User: How does this starting antibody Fv sit on its target, the exodeoxyribonuclease 7 small subunit from Alphaproteobacteria?

Target: MNEQPVEQMDFETALAELETIVRTLEQGDEPLDRSIALYQRAETLKKHCETRLKSARERIEKITLDADGNPAGAEPFDAG

Starting design: VH: EVQLVQSGAEVKKPGSSVKVSCKASGGFFLIFVISWVRQAPGQGLEWMGAISPLFELINYAQKFQGRVTITADESTSTAYMELSSLRSEDTAVYYCARQLVLSPDPNNWGQGTLVTVSS VL: NFMLTQPHSVSESPGKTVTISCTRSSGNIGVSFLQWYQQRPGSAPTTVIYEGSKRPSGVPDRFSGSIDSSSNSASLTISGLKTEDEADYYCQSYGSSSLVMIFGGGTKLTVL

Folding the sequences together gives this model.
């Protein structure tokens, strides 16, 4: 387990940890104190991911994501 | 425990449109990928398209391109699918299904929304 | 791009083992995550296997999944069949990205 401070994490690492935490919370097997800590870390990770994507979009947008390693293109859409 | 709750059944006339909603529980909607999948009576599962709010990306199945519009509202944790120019063969149960961005296995399905198109 | 082919139907007796196949028409089945869904009549699908062989919490260990690269196929195996296992089963994989789902045609399992 890498307990790296969130502000030091790159986007891909932060997203991977966030997904792991979300899956852990969805299973519902954690003690209450642990669940609270995971929710808090997940919220911090979520904000970090949003900030990283906002900064990239403000510089010039091309974001490629593929969970299977294939290229994925970005298309604008109405966020409404 | 993530739950996806869809809007209720609809009866539509040919040529009209339908908009189905899919509300996700929990606070992590941003990292969901929401797919829309339909099933005509007695038929298999047919993918229509998907949306990733995190990356602001939408992909439509070629068959539905031009008739389907998929949107998401993070503030209400709700995805929408609108299908226009309805035909009788669009009669189906419409499902939303969720996966995470990096872990693309869907873990949850909505209860389904029956859309009946009759003349 | 590719198709996933499943047998239309399979049947087996309670207590026995059944295997449902899912064959990919082109490209290597192992390059994309593969899921299995169970759909009982009148209900939404539920995941019984994800990422080829993993079981979600709450799915009995008598459900198992495997990938065979040599035949370019996946298998869902259900041992100790129960009458409640009678359902339609779908395999699903991803096309060019995780935003593109590709489904098999479905297999009706009858438990006699």
């Amino acid at each position: 387990m890498n307990e790296q401070p969130v502000e030091q994490m790159d986007f891909e690492t932060a997203l991977a940890e966030l997904e792991t935490i979300v899956r852990t919370l969805e299973q519902g097997d954690e003690p209450l104190d642990r669940s609270i800590a995971l929710y808090q870390r997940a919220e911090t990770l979520k904000k970090h991911c949003e900030t990283r994507l906002k900064s990239a979009r403000e510089r010039i947008e091309k974001i490629t994501l593929d969970a299977d390693g294939n290229p994925a293109g970005a298309e604008p859409f109405d966020a409404g | 425990e993530v739950q996806l709750v869809q809007s209720g059944a609809e009866v539509k006339k040919p040529g009209s449109s339908v908009k189905v909603s899919c509300k996700a529980s929990g606070g992590f909607f941003l990292i969901f990928v929401i797919s829309w999948v339909r099933q005509a009576p007695g038929q298999g599962l047919e993918w229509m398209g998907a949306i990733s709010p995190l990356f602001e990306l939408i992909n439509y199945a070629q068959k539905f391109q031009g008739r389907v519009t998929i949107t998401a509202d993070e503030s209400t944790s709700t995805a929408y699918m609108e299908l226009s120019s309805l035909r009788s063969e669009d009669t189906a149960v419409y499902y939303c299904a969720r996966q995470l961005v990096l872990s693309p296995d869907p873990n949850n399905w909505g209860q389904g929304t029956l859309v009946t198109v009759s003349s | 791009n590719f198709m996933l082919t499943q047998p239309h139907s399979v049947s087996e007796s309670p207590g026995k083992t059944v295997t449902i196949s899912c064959t990919r028409s082109s490209g290597n089945i192992g390059v994309s995550f593969l899921q299995w869904y169970q759909q009982r009549p009148g209900s939404a699908p539920t995941t019984v296997i994800y990422e080829g062989s993993k079981r979600p919490s709450g799915v009995p260990d008598r459900f198992s999944g495997s990938i065979d690269s040599s035949s370019n196929s996946a298998s869902l195996t259900i041992s100790g069949l129960k009458t409640e296992d009678e359902a339609d089963y779908y395999c699903q994989s991803y096309g060019s990205s995780s935003l593109v789902m590709i489904f098999g045609g479905g297999t009706k399992l009858t438990v006699l």

Model: All structures and outcomes here are computed predictions, plausible but untested by experiment. H: and L: mark the binder's heavy and light chains, each numbered sequentially, and unprefixed residues are the target's.

The heavy chain carries the interface. In CDR-H1, H:Phe28 and H:Ile31 lie against a largely hydrophobic helical surface around Leu18. In CDR-H2, H:Leu54 and H:Phe55 together cover Phe11, Leu15 and Leu53, while their neighbours meet a target loop at Ala74 and Phe77. The CDR-H3 backbone hydrogen-bonds to Glu19, and H:Arg98 forms a salt bridge with Glu26. This design is our baseline until a candidate improves on it.

User: What does H:F28E do?

Model: H:F28E is predicted to be strongly deleterious. The phenylalanine nestles among Leu18, Val22, Tyr39 and Ala42, and with glutamate the binder cannot be placed reliably. Putting a charge into that nonpolar patch is probably costly, so H:Phe28 stays.

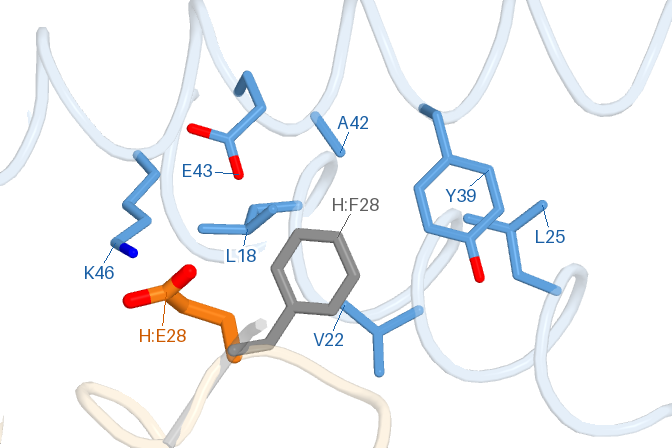
H:F28E is laid onto the earlier pose near Leu18, Val22 and Tyr39, with the old side chain gray, the new one orange and target residues blue. Dashes in these pictures mark polar contacts in a single prediction; the text goes by what most predictions agree on, which may be fewer bonds.

User: And H:L57P, in CDR-H2?

Model: H:L57P is predicted to be neutral. Proline gives up the leucine's contact with Ala74, the pose shifts, and H:Phe55 leaves Leu53. The Ala74 contact seems dispensable, but the edit is not kept.

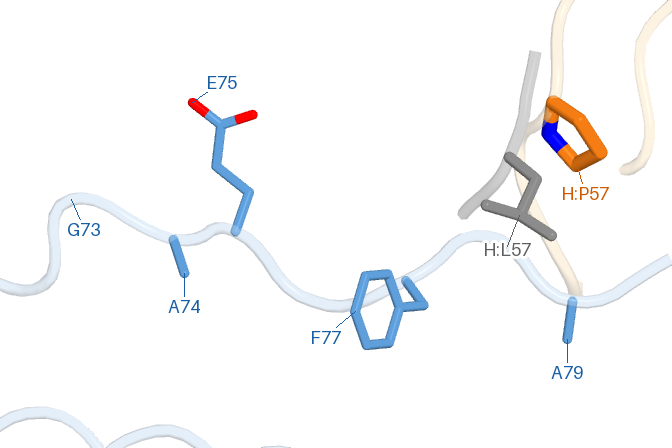
H:L57P is shown with target Ala74, Glu75 and Phe77.

User: What about H:S52M in the same loop?

Model: H:S52M is a large predicted loss. The serine has no lasting target contact, yet methionine leaves the complex without a dependable pose. Lost contacts cannot explain this, though the loop may lack room for a longer side chain.

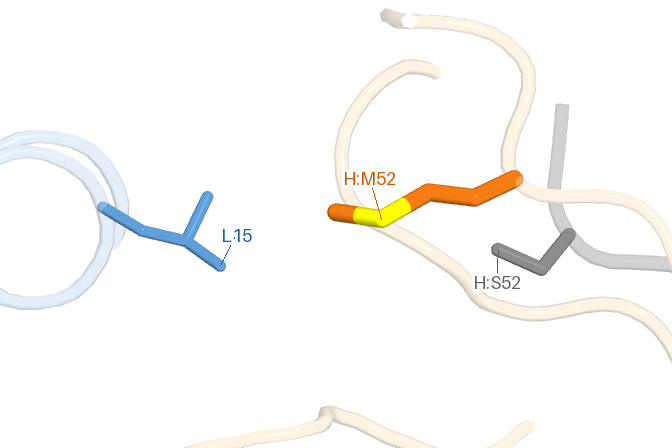
H:S52M appears beside target Leu15.

User: How does the light-chain edit L:S96P fare?

Model: L:S96P comes out level in the prediction. This CDR-L3 serine only grazes Asp66 and Asn70. With proline those touches disappear and the pose moves, which suggests they contribute little. The baseline stands.

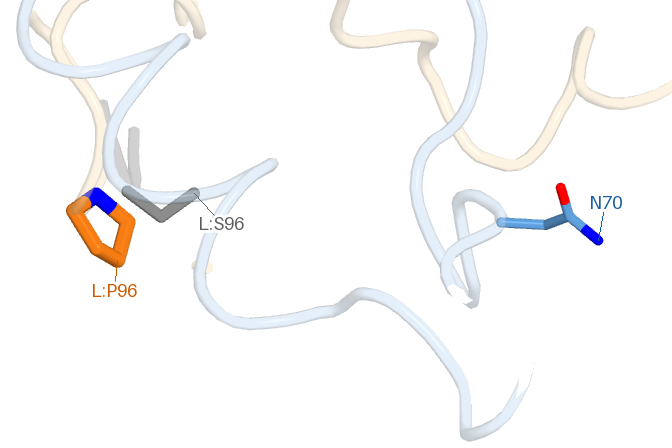
L:S96P is drawn with target Asn70.

User: And L:F33N, in CDR-L1?

Model: L:F33N is predicted to be neutral and is set aside. Neither the aromatic ring nor the small polar amide engages the target consistently, which fits the lack of change.

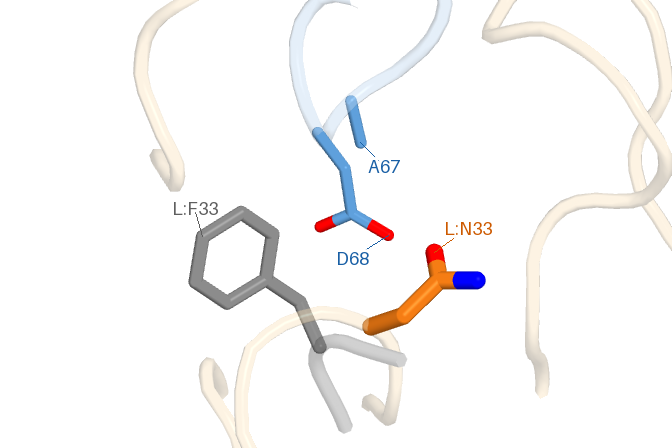
L:F33N is shown with target Ala67 and Asp68.

User: What happens with H:F55Y?

Model: H:F55Y is predicted to be beneficial. The phenylalanine in CDR-H2 touches Phe11, Leu53 and Ile63. Tyrosine keeps Phe11 and Leu53 in a shifted pose but lets go of Ile63. Its hydroxyl may suit a partly exposed edge of the patch, although no new hydrogen bond appears to explain the gain. H:Tyr55 joins the baseline.

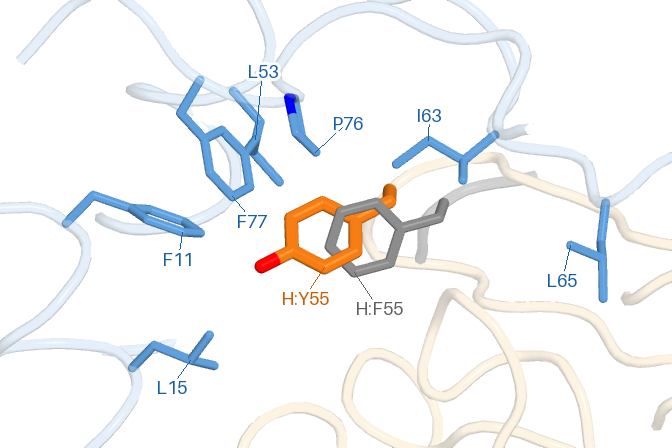
H:F55Y appears with target Phe11, Leu53 and Ile63.

User: What about H:L100Q, in CDR-H3?

Model: H:L100Q comes out far behind the new baseline in the prediction. Leucine rests against Glu19 and Arg23, and the glutamine candidate finds no convincing placement. Although those target residues are charged, their side chains have carbon stems that probably favor a nonpolar neighbour.

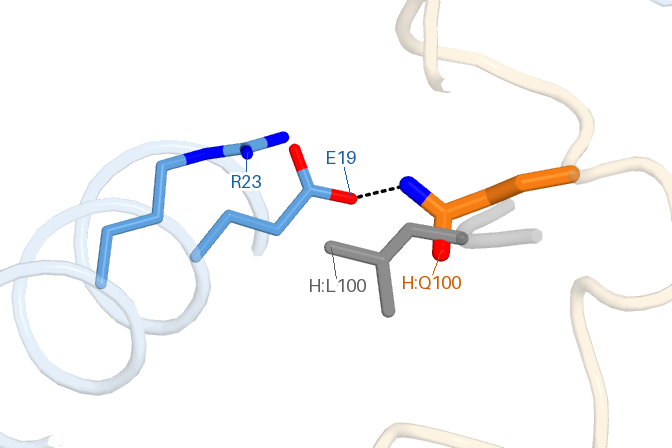
H:L100Q is drawn with target Glu19 and Arg23.

User: And H:L54P, back in CDR-H2?

Model: H:L54P brings a large predicted loss. Leucine spans Leu15 and Leu53, whereas proline reaches only Leu53. The pose shifts, and although H:Leu57 picks up Arg57, H:Tyr55 loses both Phe11 and Leu53. Proline's constrained backbone may distort the loop and pull its neighbour off the hydrophobic patch.

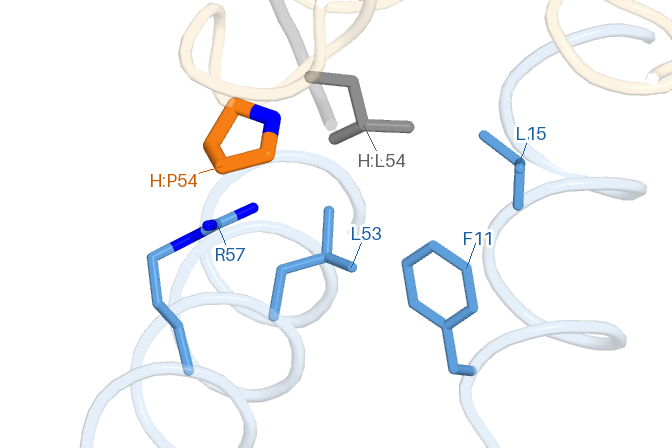
H:L54P is shown with target Phe11, Leu15, Leu53 and Arg57.

User: How does H:L54F compare with the baseline?

Model: H:L54F is predicted to be strongly deleterious. The ring retains Leu15 and Leu53 and adds Phe11 and Cys49, along with a backbone hydrogen bond to Arg57. Those contacts do not explain a loss, but the pose moves, so the extra bulk may disturb the wider fit. H:Leu54 stays.

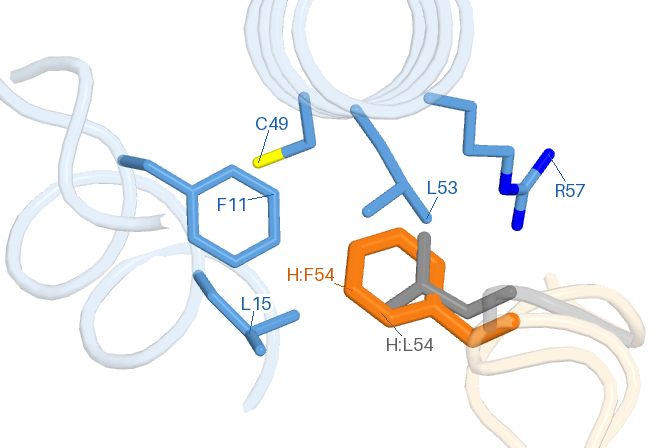
H:L54F appears among target Phe11, Leu15, Cys49 and Leu53.

User: What does H:L57Y do?

Model: H:L57Y leaves the prediction about where it is. In the current baseline H:Leu57 has no persistent target contact, and tyrosine makes none either. Together with the proline result, this suggests a tolerant position. Leucine is retained.

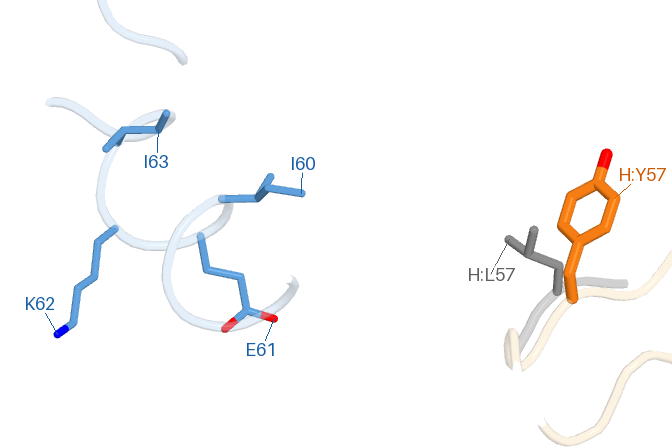
H:L57Y is drawn with target Ile60, Glu61, Lys62 and Ile63.

User: And H:Q99R, in CDR-H3?

Model: H:Q99R is a predicted gain. Neither side chain holds a contact with the target, so the effect is presumably indirect, perhaps through loop shape or added positive charge near an acidic surface. Elsewhere, H:Phe28 gains Glu43 and H:Leu100 trades Arg23 for Val22. H:Asp105 also comes close to Glu19, a potentially repulsive pairing. The baseline now carries H:F55Y + H:Q99R.

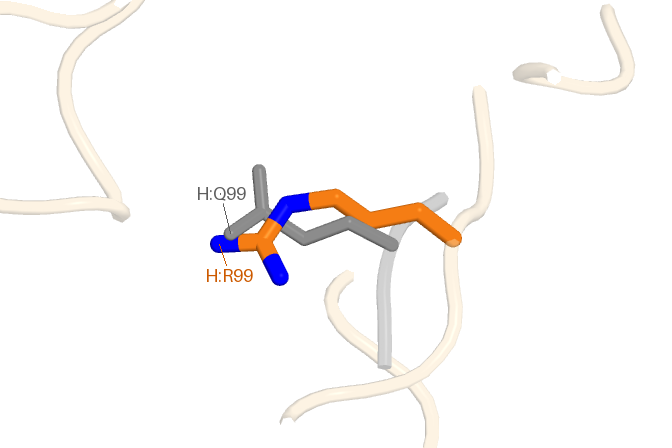
H:Q99R is shown with no target residue close enough to draw.

User: What about H:S103E, further along that loop?

Model: H:S103E is predicted to be neutral. Serine only brushes Glu19 and Arg23 in this baseline, while glutamate forms a salt bridge with Arg23. H:Leu100 regains Arg23, but both it and H:Ile31 lose Val22. The lost packing may cancel the new charge pair, and the edit is not carried forward.

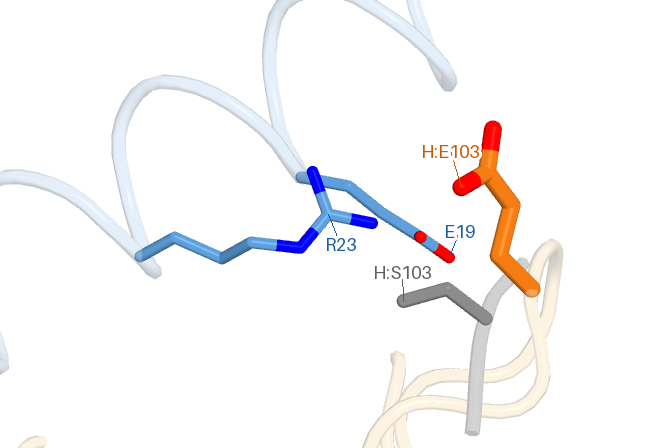
H:S103E appears with target Glu19 and Arg23.

User: How does H:L54Y fare?

Model: H:L54Y falls far behind in the prediction. Leucine here lies against Leu15 and Leu53, with a backbone hydrogen bond to Arg57, while tyrosine yields no trustworthy arrangement of the complex. Taken with proline and phenylalanine, this suggests that the site needs leucine's size and shape.

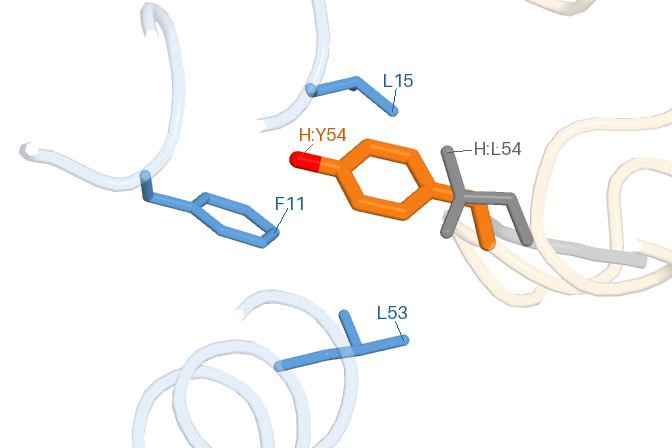
H:L54Y is drawn with target Phe11, Leu15 and Leu53.

User: And H:L102Y, in CDR-H3?

Model: H:L102Y is predicted to be deleterious. Tyrosine preserves the leucine's contacts with Leu15, Ala16 and Glu19, including the backbone hydrogen bond, and extends to Glu12. H:Asp105 moves away from Glu19, but H:Ile31 loses Val22. That lost packing may matter, though the contacts give no clear cause. H:Leu102 stays.

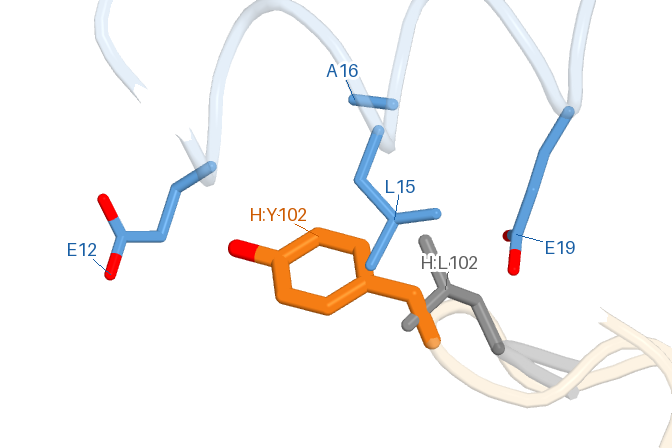
H:L102Y is shown with target Glu12, Leu15, Ala16 and Glu19.

User: What happens with H:L100F?

Model: H:L100F comes out ahead in the prediction. Leucine touches Glu19 and Val22, and phenylalanine covers Arg23 as well. H:Phe28 gains Lys46, H:Phe32 gains Val22, and H:Asp105 no longer sits close to Glu19. A broad nonpolar face seems to suit this stretch of helix, which also fits the predicted loss with glutamine. H:Phe100 enters the baseline.

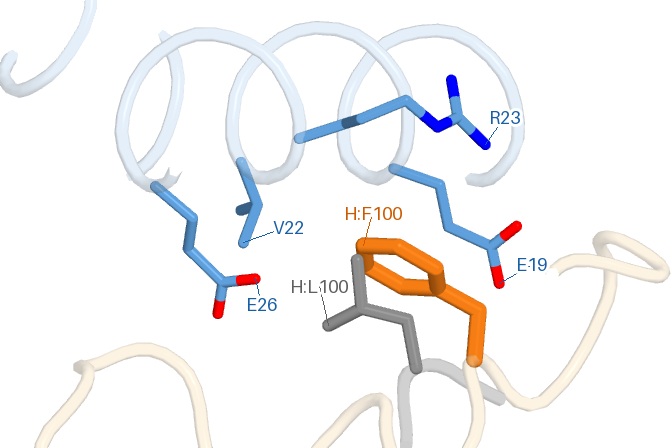
H:L100F appears with target Glu19, Val22, Arg23 and Glu26.

User: What does H:L54F do on this baseline?

Model: H:L54F is again a large predicted loss. Beyond Leu15 and Leu53, phenylalanine reaches Cys49 and Glu50 and makes a backbone hydrogen bond to Arg57. However, H:Leu30 loses Glu50, and both H:Ile31 and H:Val101 lose Leu15. The ring appears to gain its contacts by crowding out the other loops, so leucine remains.

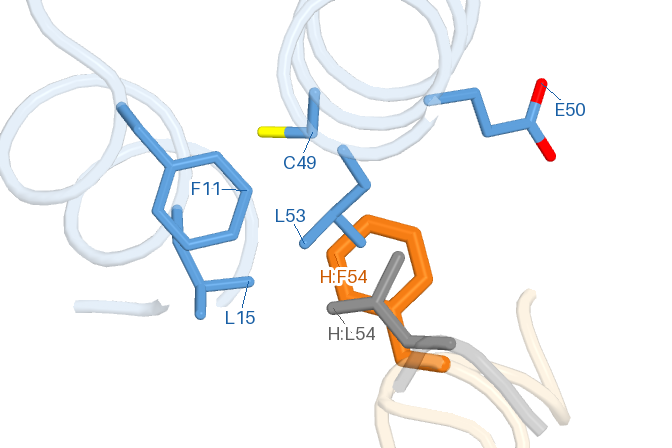
H:L54F is drawn with target Leu15, Cys49, Glu50 and Leu53.

User: Which design is best overall?

Model: The candidate with H:F55Y + H:Q99R + H:L100F, which comes out far ahead of the start in the prediction and has a confidently modelled interface.

Final design: VH: EVQLVQSGAEVKKPGSSVKVSCKASGGFFLIFVISWVRQAPGQGLEWMGAISPLYELINYAQKFQGRVTITADESTSTAYMELSSLRSEDTAVYYCARRFVLSPDPNNWGQGTLVTVSS VL: NFMLTQPHSVSESPGKTVTISCTRSSGNIGVSFLQWYQQRPGSAPTTVIYEGSKRPSGVPDRFSGSIDSSSNSASLTISGLKTEDEADYYCQSYGSSSLVMIFGGGTKLTVL

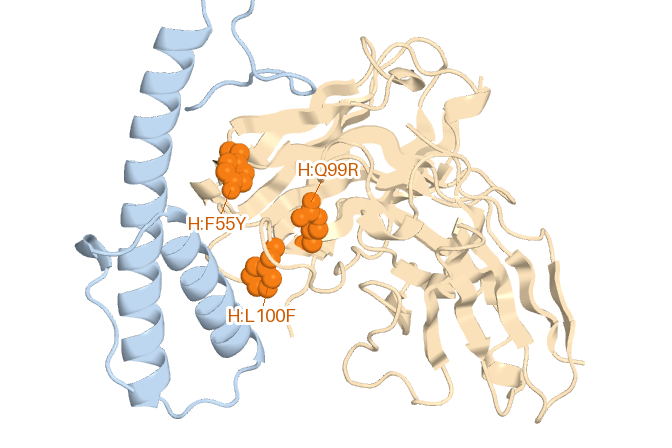
The whole final complex is shown with the target pale blue, the binder pale orange and the side chains that differ from the start as orange spheres.

User: So what does this target want from a binder?

Model: The predictions favor well-fitted hydrophobic side chains across its helices. Aromatic rings suit H:Phe28 against Leu18, Val22 and Tyr39, H:Tyr55 against Phe11 and Leu53, and H:Phe100 across Glu19, Val22 and Arg23. Around Leu15 they favor aliphatic residues, with H:Ile31, H:Leu54, H:Val101 and H:Leu102 sharing the space.

Polar contacts frame this core in the final model. The CDR-H3 backbone bonds to Glu19, H:Arg98 pairs with Glu26, H:Asp105 with Arg23 and H:Glu56 with Arg57, while CDR-H2 runs along the target loop from Pro71 to Phe77. Arginine is also favored at H:99, apparently indirectly.

The predictions argue against a negative charge at H:28, a polar amide at H:100, a long side chain at H:52, proline or aromatic rings at H:54, and tyrosine at H:102. The edits at H:57, H:103, L:33 and L:96 make little difference. Extra contacts at a single position are a poor guide, and the predictions tend to favor side chains that fit while leaving their neighbours' packing intact.